# Refining a nanobody against the repressor YtrA

A glycine lies in the middle of a helix face on the target, leaving a patch of backbone with no side chain to cover it. That target is YtrA, an HTH-type transcriptional repressor from Coriobacteriia, and the binder is a nanobody. All structures and binding changes described here are computed predictions, not measurements.

Target sequence: MPWDFADGLPIWRQIAVRIKSDVAGGRLVPGEKIASVRDLAVQAGVNPNTMQRALAQLEQEGILRTERTSGRYVTEDAAVLEVLRGQLASGIIADLYCKLRAIGMDDDQIVAAVAAWKDEG

Starting nanobody: QLQLVESGGGLVQAGGSLRLSCTASGSVAFIGWFRQGPGKEREFVAYINWDLGIKYYADSVKGRFTISRDNAKNTLYLQMNSLKSEDTAVYYCAATISPDSVRLVWGKGTRVTVSS

The predicted pose of the binder on its target:
Amino acid sequence: MPWDFADGLPIWRQIAVRIKSDVAGGRLVPGEKIASVRDLAVQAGVNPNTMQRALAQLEQEGILRTERTSGRYVTEDAAVLEVLRGQLASGIIADLYCKLRAIGMDDDQIVAAVAAWKDEG
Amino acid sequence: QLQLVESGGGLVQAGGSLRLSCTASGSVAFIGWFRQGPGKEREFVAYINWDLGIKYYADSVKGRFTISRDNAKNTLYLQMNSLKSEDTAVYYCAATISPDSVRLVWGKGTRVTVSS
Repeated sequence: MPWDFADGLPIWRQIAVRIKSDVAGGRLVPGEKIASVRDLAVQAGVNPNTMQRALAQLEQEGILRTERTSGRYVTEDAAVLEVLRGQLASGIIADLYCKLRAIGMDDDQIVAAVAAWKDEG
Repeated sequence: QLQLVESGGGLVQAGGSLRLSCTASGSVAFIGWFRQGPGKEREFVAYINWDLGIKYYADSVKGRFTISRDNAKNTLYLQMNSLKSEDTAVYYCAATISPDSVRLVWGKGTRVTVSS
């Protein structure tokens, strides 16, 4: 089942965000070996070069590390993992505020709405 | 390139207080404090999303430490109260430059020693 991608953003960036979400959410655990570029490209329904670009970015950020010839692994660096979770959460919150302000809510109204929310799941 | 300069470390008695500062030479997206105690791995203390002001604290410091910022001075603070011997560590300021990258830039650290 291919991954679903939005228009208007580079596919490799969307791949990177999805992998970041998997790491932050625990679907990929610290120290876990991730699938090969080719296997991930097949899973995502993308060109291997596009997948390779996304993985290289995640390595540059320190989310993935390469072990010699054995493959790529999710970092065990607690500092990187903690910042990652916070950055993803902050992005969601910023997007929430942007959208609610666009329909005329002020910050106090937004806070009240979020505080009133109940998670039935 | 982005530089982070910590200050405020020192020797303090248990139960005491200390305030750390970290001045950034440019814009930051996330900035916070990590610490490394003797023989331990570096651990998270607190950080802040600079623009949104959202603050995060490690459980071990909640209620005792407060992170804050001064936009005019481009400076991050860590107010440390009710210090314990286990708070003894080198405290590092760390920051990201962009909201879409988690790559950290690190300061050189400032030593905090809590005596019993």

Residues are numbered sequentially along each chain, not by an antibody scheme. The target's glycine is Gly86, and the binder's Phe30, Tyr47 and Tyr56 gather around it. Farther along the helix, binder Asn49 and Leu52 meet target Ser90, while the binder loop carrying Asp100 through Leu104 reaches toward target Glu61. Each round makes one or more replacements in the best design so far.

Round 1. With L52F, predicted binding suffers. The binder's leucine rests on target Ser90, whereas phenylalanine reaches Ala94, a helical turn away. Hydrogen bonds from binder Tyr47 to target Glu82 and from binder Val102 to target Glu61 disappear, suggesting that accommodating the ring shifts the nanobody.

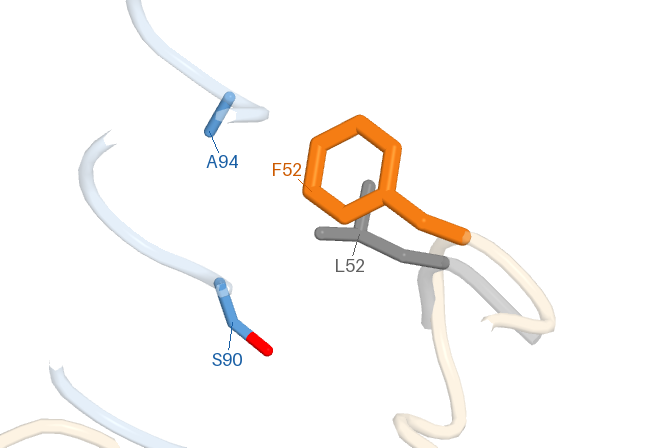
L52F beside target Ser90 and Ala94, with the old side chain gray, the new one orange and target residues blue. These views use one predicted model apiece and draw its polar contacts as dashes; some don't hold up in repeat predictions, and the text doesn't count them.

Round 2. In the presence of N49Y, S98I and D100S, modelled binding appears diminished. Binder Asp100 forms a salt bridge with target Arg13 and a backbone hydrogen bond to Lys20, and serine keeps neither. Binder Tyr49 leans on target Ser90 without asparagine's hydrogen bond, while position 98 makes no lasting contact either way. The lost polar pairings are a plausible cause, though no single replacement can be blamed.

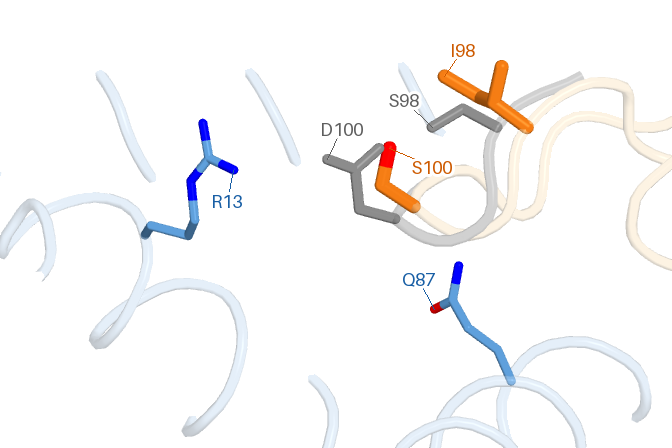
D100S and S98I with target Arg13 and Gln87.

Round 3. The S98H variant shows essentially unchanged predicted binding. Neither serine nor histidine holds a contact with the target, so there is probably little to gain or lose. The starting nanobody remains the best design so far.

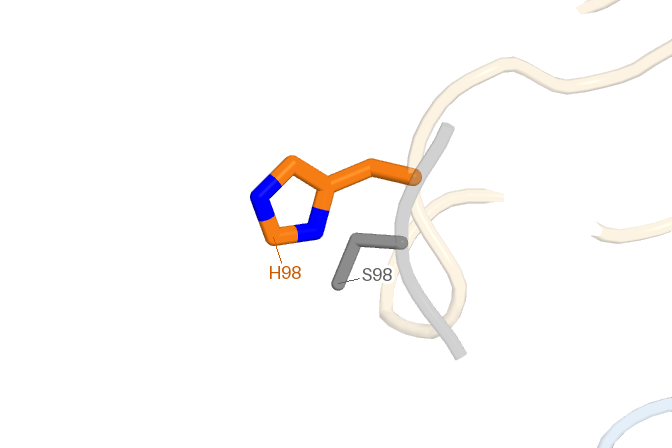
S98H, with no target residue near enough to be drawn.

Round 4. With L52G, T96V and V102A, predicted binding suffers badly. Beforehand, binder Leu52 touches target Ser90, binder Thr96 grazes target Val83, and binder Val102 nestles among target Ile63, Val83, Leu84 and Gln87. The variant cannot be placed reliably on the target, so there are no new contacts to explain the loss or divide it among the three replacements.

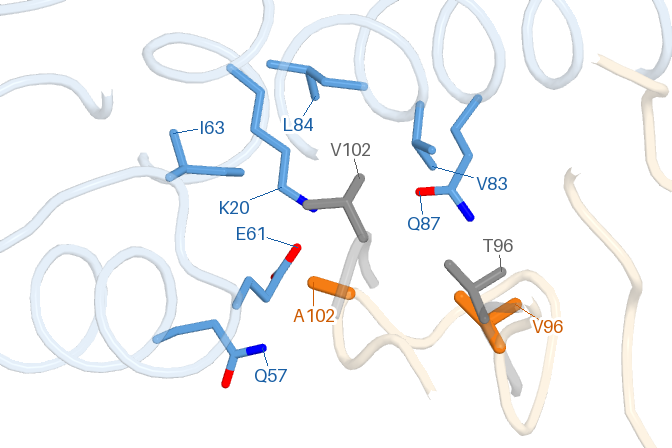
V102A and T96V laid onto the earlier design's pose, near target Glu61, Ile63, Val83, Leu84 and Gln87.

Round 5. In the presence of L52Y, Y56M and S101T, computed binding appears unaffected. Binder Tyr52 moves to target Ala94, and binder Met56 only brushes the helix around Gly86. The backbone of binder Thr101 gains a hydrogen bond to target Gln87, but bonds to target Glu82 and Ser90 are lost. These changes may cancel, and none of the replacements is kept.

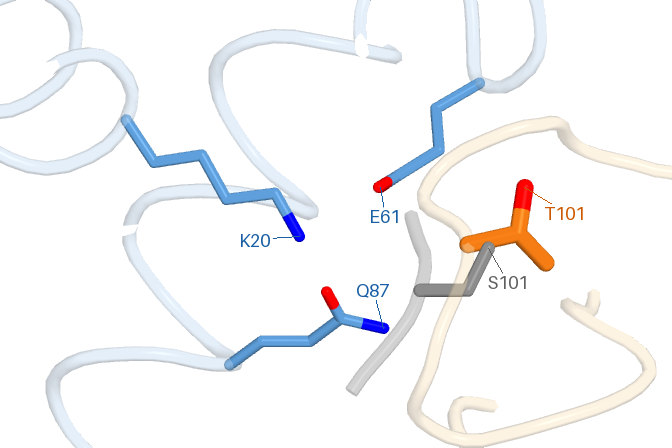
S101T with target Lys20, Glu61 and Gln87.

Round 6. The S101V variant shows about the same predicted binding. Valine preserves serine's contact with target Glu61 and adds a hydrogen bond from its backbone to Gln87. Next door, binder Val102 trades contact with target Gln87 for Val80. The loop seems to resettle without net benefit, so Ser101 stays.

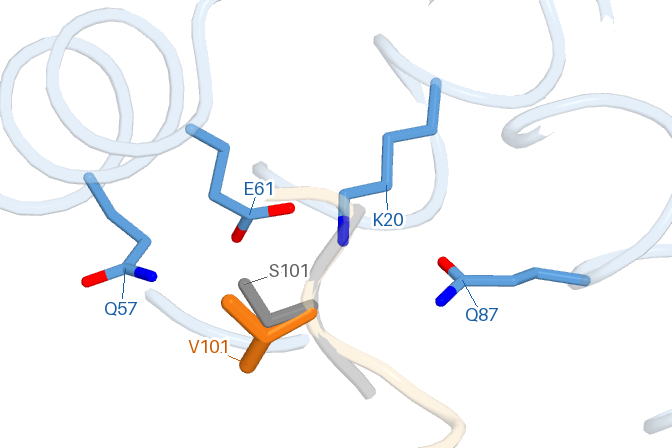
S101V with target Lys20, Gln57, Glu61 and Gln87.

Round 7. With I54Y, binding is predicted to weaken. Isoleucine sits against target Ile93, and tyrosine covers Ala89 as well. Yet binder Tyr47 lets go of target Glu82, and binder Ser101 leaves target Glu61. A larger side chain can apparently add contact locally while costing more elsewhere.

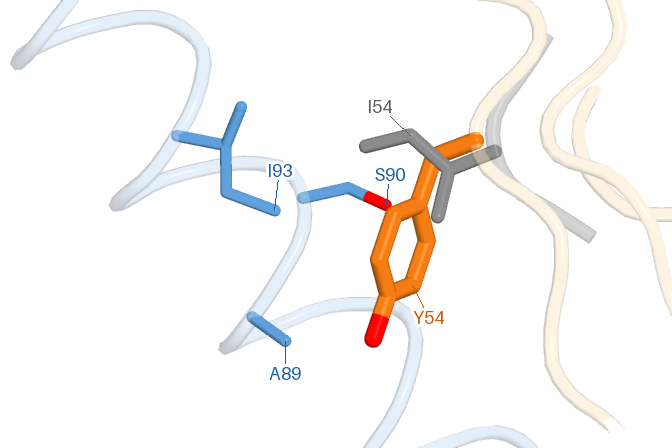
I54Y with target Ala89, Ser90 and Ile93.

Round 8. In the presence of Y56F, modelled binding appears enhanced. Without its hydroxyl, the ring still covers target Gly86 and now meets Ala89 too. Glycine and alanine offer a low, largely nonpolar surface, which may suit a plain aromatic ring. Binder Val102 also reaches target Val80, and the gain comes despite lost hydrogen bonds to target Ser90 and Glu61. Y56F is carried forward.

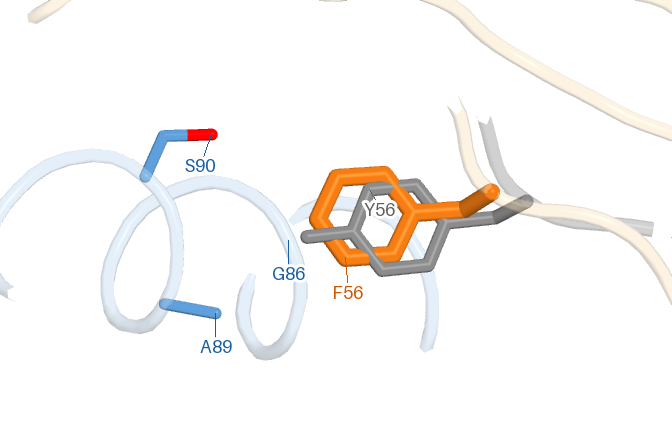
Y56F with target Gly86, Ala89 and Ser90.

Round 9. The V102A variant shows better predicted binding. Valine touches target Glu61, Ile63, Val80, Val83 and Leu84, and alanine gives up that packing for a backbone-to-backbone hydrogen bond with Glu61. On either side, the backbone of binder Ser101 bonds to target Gln87 and binder Arg103 settles on target Gly62. The smaller side chain probably lets the loop's backbone fit more closely. V102A is kept, a reminder that a replacement from an unsuccessful group, as in round 4, can fare differently alone and in another background.

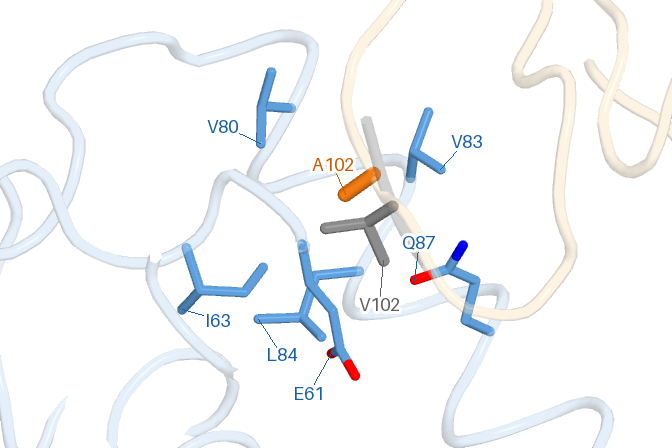
V102A with target Glu61, Ile63, Val80, Val83, Leu84 and Gln87.

Round 10. With Y47L, N49D and L52Q, predicted binding improves. Binder Leu47 retains contact with target Val83 but gives up tyrosine's hydrogen bonds to the backbone of Glu82 and Gly86. Binder Asn49 hardly reaches target Ser90 at this stage, whereas aspartate presses against it and forms a hydrogen bond, a natural pairing of carboxylate and hydroxyl. Position 52 stays at the fringe. All three replacements are carried forward, with the credit belonging to the group.

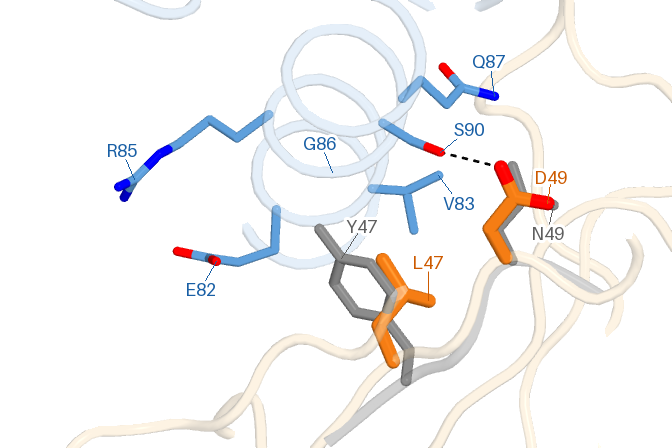
Y47L and N49D with target Glu82, Val83, Gly86 and Ser90.

Round 11. In the presence of I31M, L47Y and F56Y, computed binding appears diminished. Position 31 stays clear of the target. Binder Tyr47 regains its bonds to the helix backbone and binder Tyr56 adds bonds to target Gly86 and Ser90, while binder Phe30 loses touch with Ser90. The contacts alone do not explain the decline. One possibility is that the buried hydroxyls fail to repay the cost of leaving water.

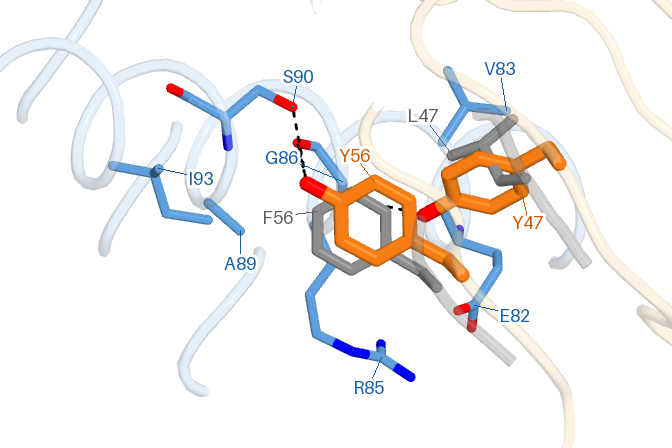
F56Y and L47Y with target Glu82, Val83, Gly86, Ala89 and Ser90.

Round 12. The D49G variant shows much poorer predicted binding. Glycine offers neither aspartate's hydrogen bond nor its packing against target Ser90, and binder Phe56 loses that serine as well. Because this replacement comes alone, it is good evidence that Asp49 matters, although glycine's added flexibility may contribute.

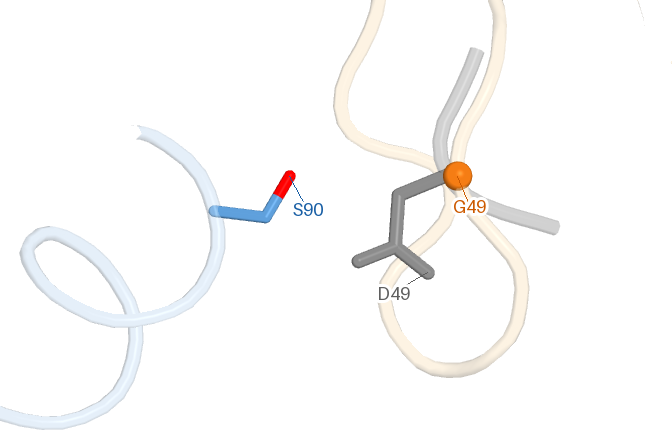
D49G with target Ser90.

Round 13. With A102V, predicted binding suffers. Valine returns to the hydrophobic patch of target Ile63, Val80, Val83 and Leu84, but binder positions 102 and 103 both lose their backbone pairing with target Glu61. This mirrors round 9 and supports the inference that the loop's backbone fit is worth more than the extra nonpolar contact.

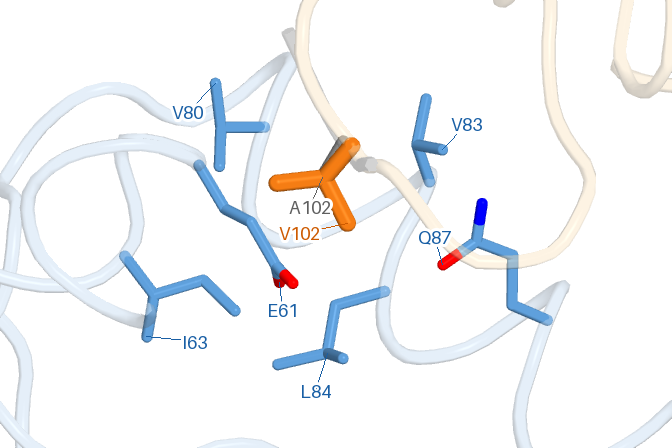
A102V with target Glu61, Ile63, Val80, Val83, Leu84 and Gln87.

Round 14. In the presence of L47Y, D49N and F56Y, modelled binding appears greatly diminished. Binder Tyr47 lies on target Gly86 instead of Val83, binder Asn49 only skims target Ser90, and binder Tyr56 comes away from the helix. The same tyrosines form hydrogen bonds in round 11, where Asp49 is present, so the aspartate may help seat this whole face.

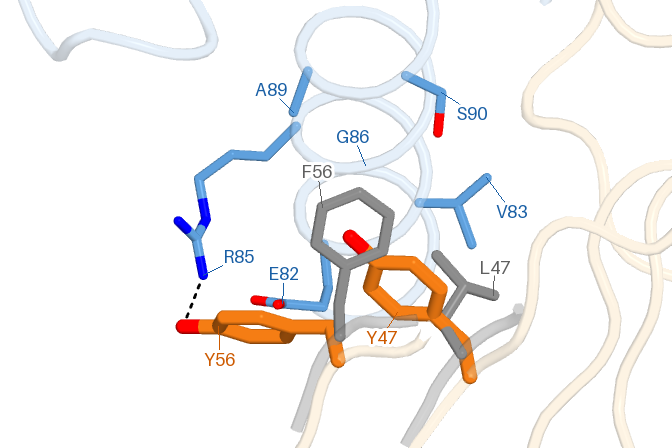
F56Y and L47Y with target Val83, Gly86, Ala89 and Ser90.

Round 15. The variant with L47Y, F56Y and A102V shows far poorer predicted binding. Both tyrosines bond to the target helix, and valine fills the hydrophobic patch. However, the backbone-to-backbone pairing with target Glu61 is lost, and binder Leu104 leaves target Val80. The penalties of rounds 11 and 13 seem to compound.

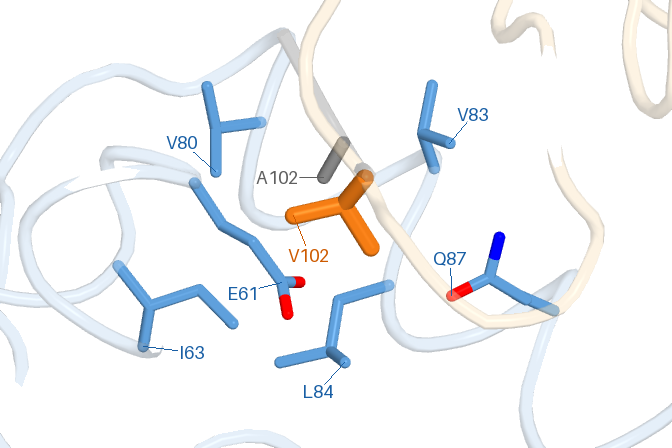
A102V among target Glu61, Ile63, Val80, Val83 and Leu84.

Round 16. With L104F, predicted binding falls sharply. Leucine fits against target Ala79, Val80 and Val83, whereas phenylalanine misses Val80. Binder Arg103 loses its backbone bond with target Glu61, and binder Phe30 and Phe56 both leave target Ser90. Such scattered changes suggest that the rigid ring tilts the nanobody.

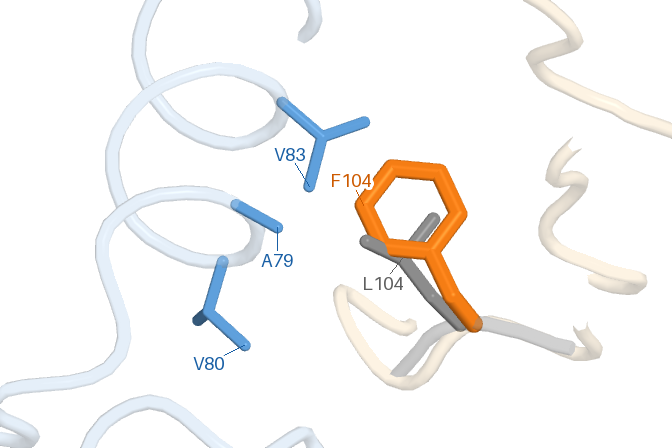
L104F with target Ala79, Val80 and Val83.

Round 17. In the presence of L47Y, Q52N and T96V, computed binding appears much diminished. Binder Tyr47 moves from leucine's place on target Val83 to Gly86 and Gln87, bonding to the latter's backbone. Binder Asn52 bonds to the backbone of target Ser90, and position 96 loses its faint contact. Meanwhile, binder Phe30 leaves target Gly86, Gln87 and Ser90. The tyrosine may crowd it out, but this round does not isolate the cause.

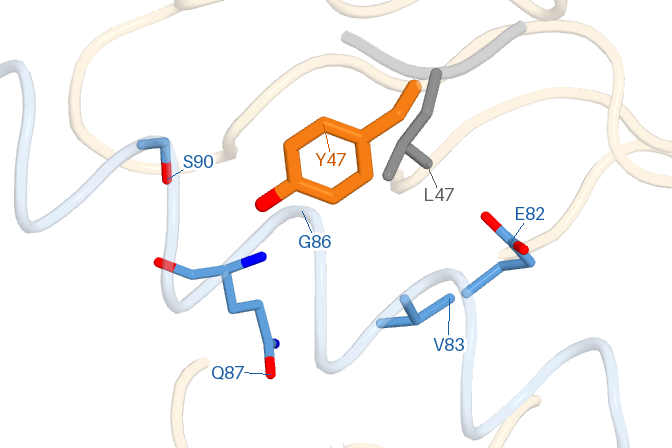
L47Y with target Glu82, Val83, Gly86, Gln87 and Ser90.

The best design overall comes from round 10 and carries Y47L, N49D, L52Q, Y56F and V102A. Its interface is confidently modelled, and it is predicted to bind far better than the starting nanobody.

Final nanobody: QLQLVESGGGLVQAGGSLRLSCTASGSVAFIGWFRQGPGKEREFVALIDWDQGIKFYADSVKGRFTISRDNAKNTLYLQMNSLKSEDTAVYYCAATISPDSARLVWGKGTRVTVSS

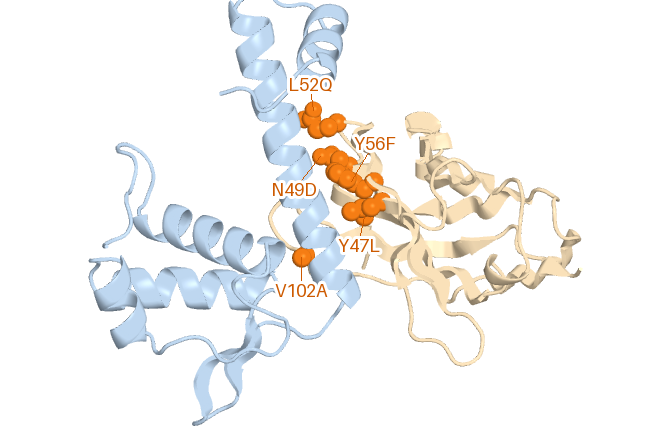
The whole final complex, with the target pale blue, the binder pale orange and side chains that differ from the start as orange spheres.

The predictions favor a binder that covers the target helix from Ala79 to Ile93 with mostly nonpolar side chains. Binder Phe30 and Phe56 lie over target Gly86, binder Leu47 meets target Val83, and binder Ile54 meets target Ile93. Binder Leu104 fits against target Ala79, Val80 and Val83, with binder Phe34 and Trp106 also on Ala79.

They also favor two polar anchors. One is an aspartate at binder position 49, facing target Ser90. The other is the binder's loop backbone, which bonds to target Gln87 and, with a small alanine at 102, pairs with the backbone of target Glu61. Binder positions 98 and 101 tolerate the single replacements tried.

The predictions disfavor glycine at 49, valine at 102, phenylalanine at 52 or 104, tyrosine at 54, and the combinations that restore tyrosine at 47 or 56. On this target, extra bulk or an extra hydrogen bond is not expected to help if it displaces the contacts around it.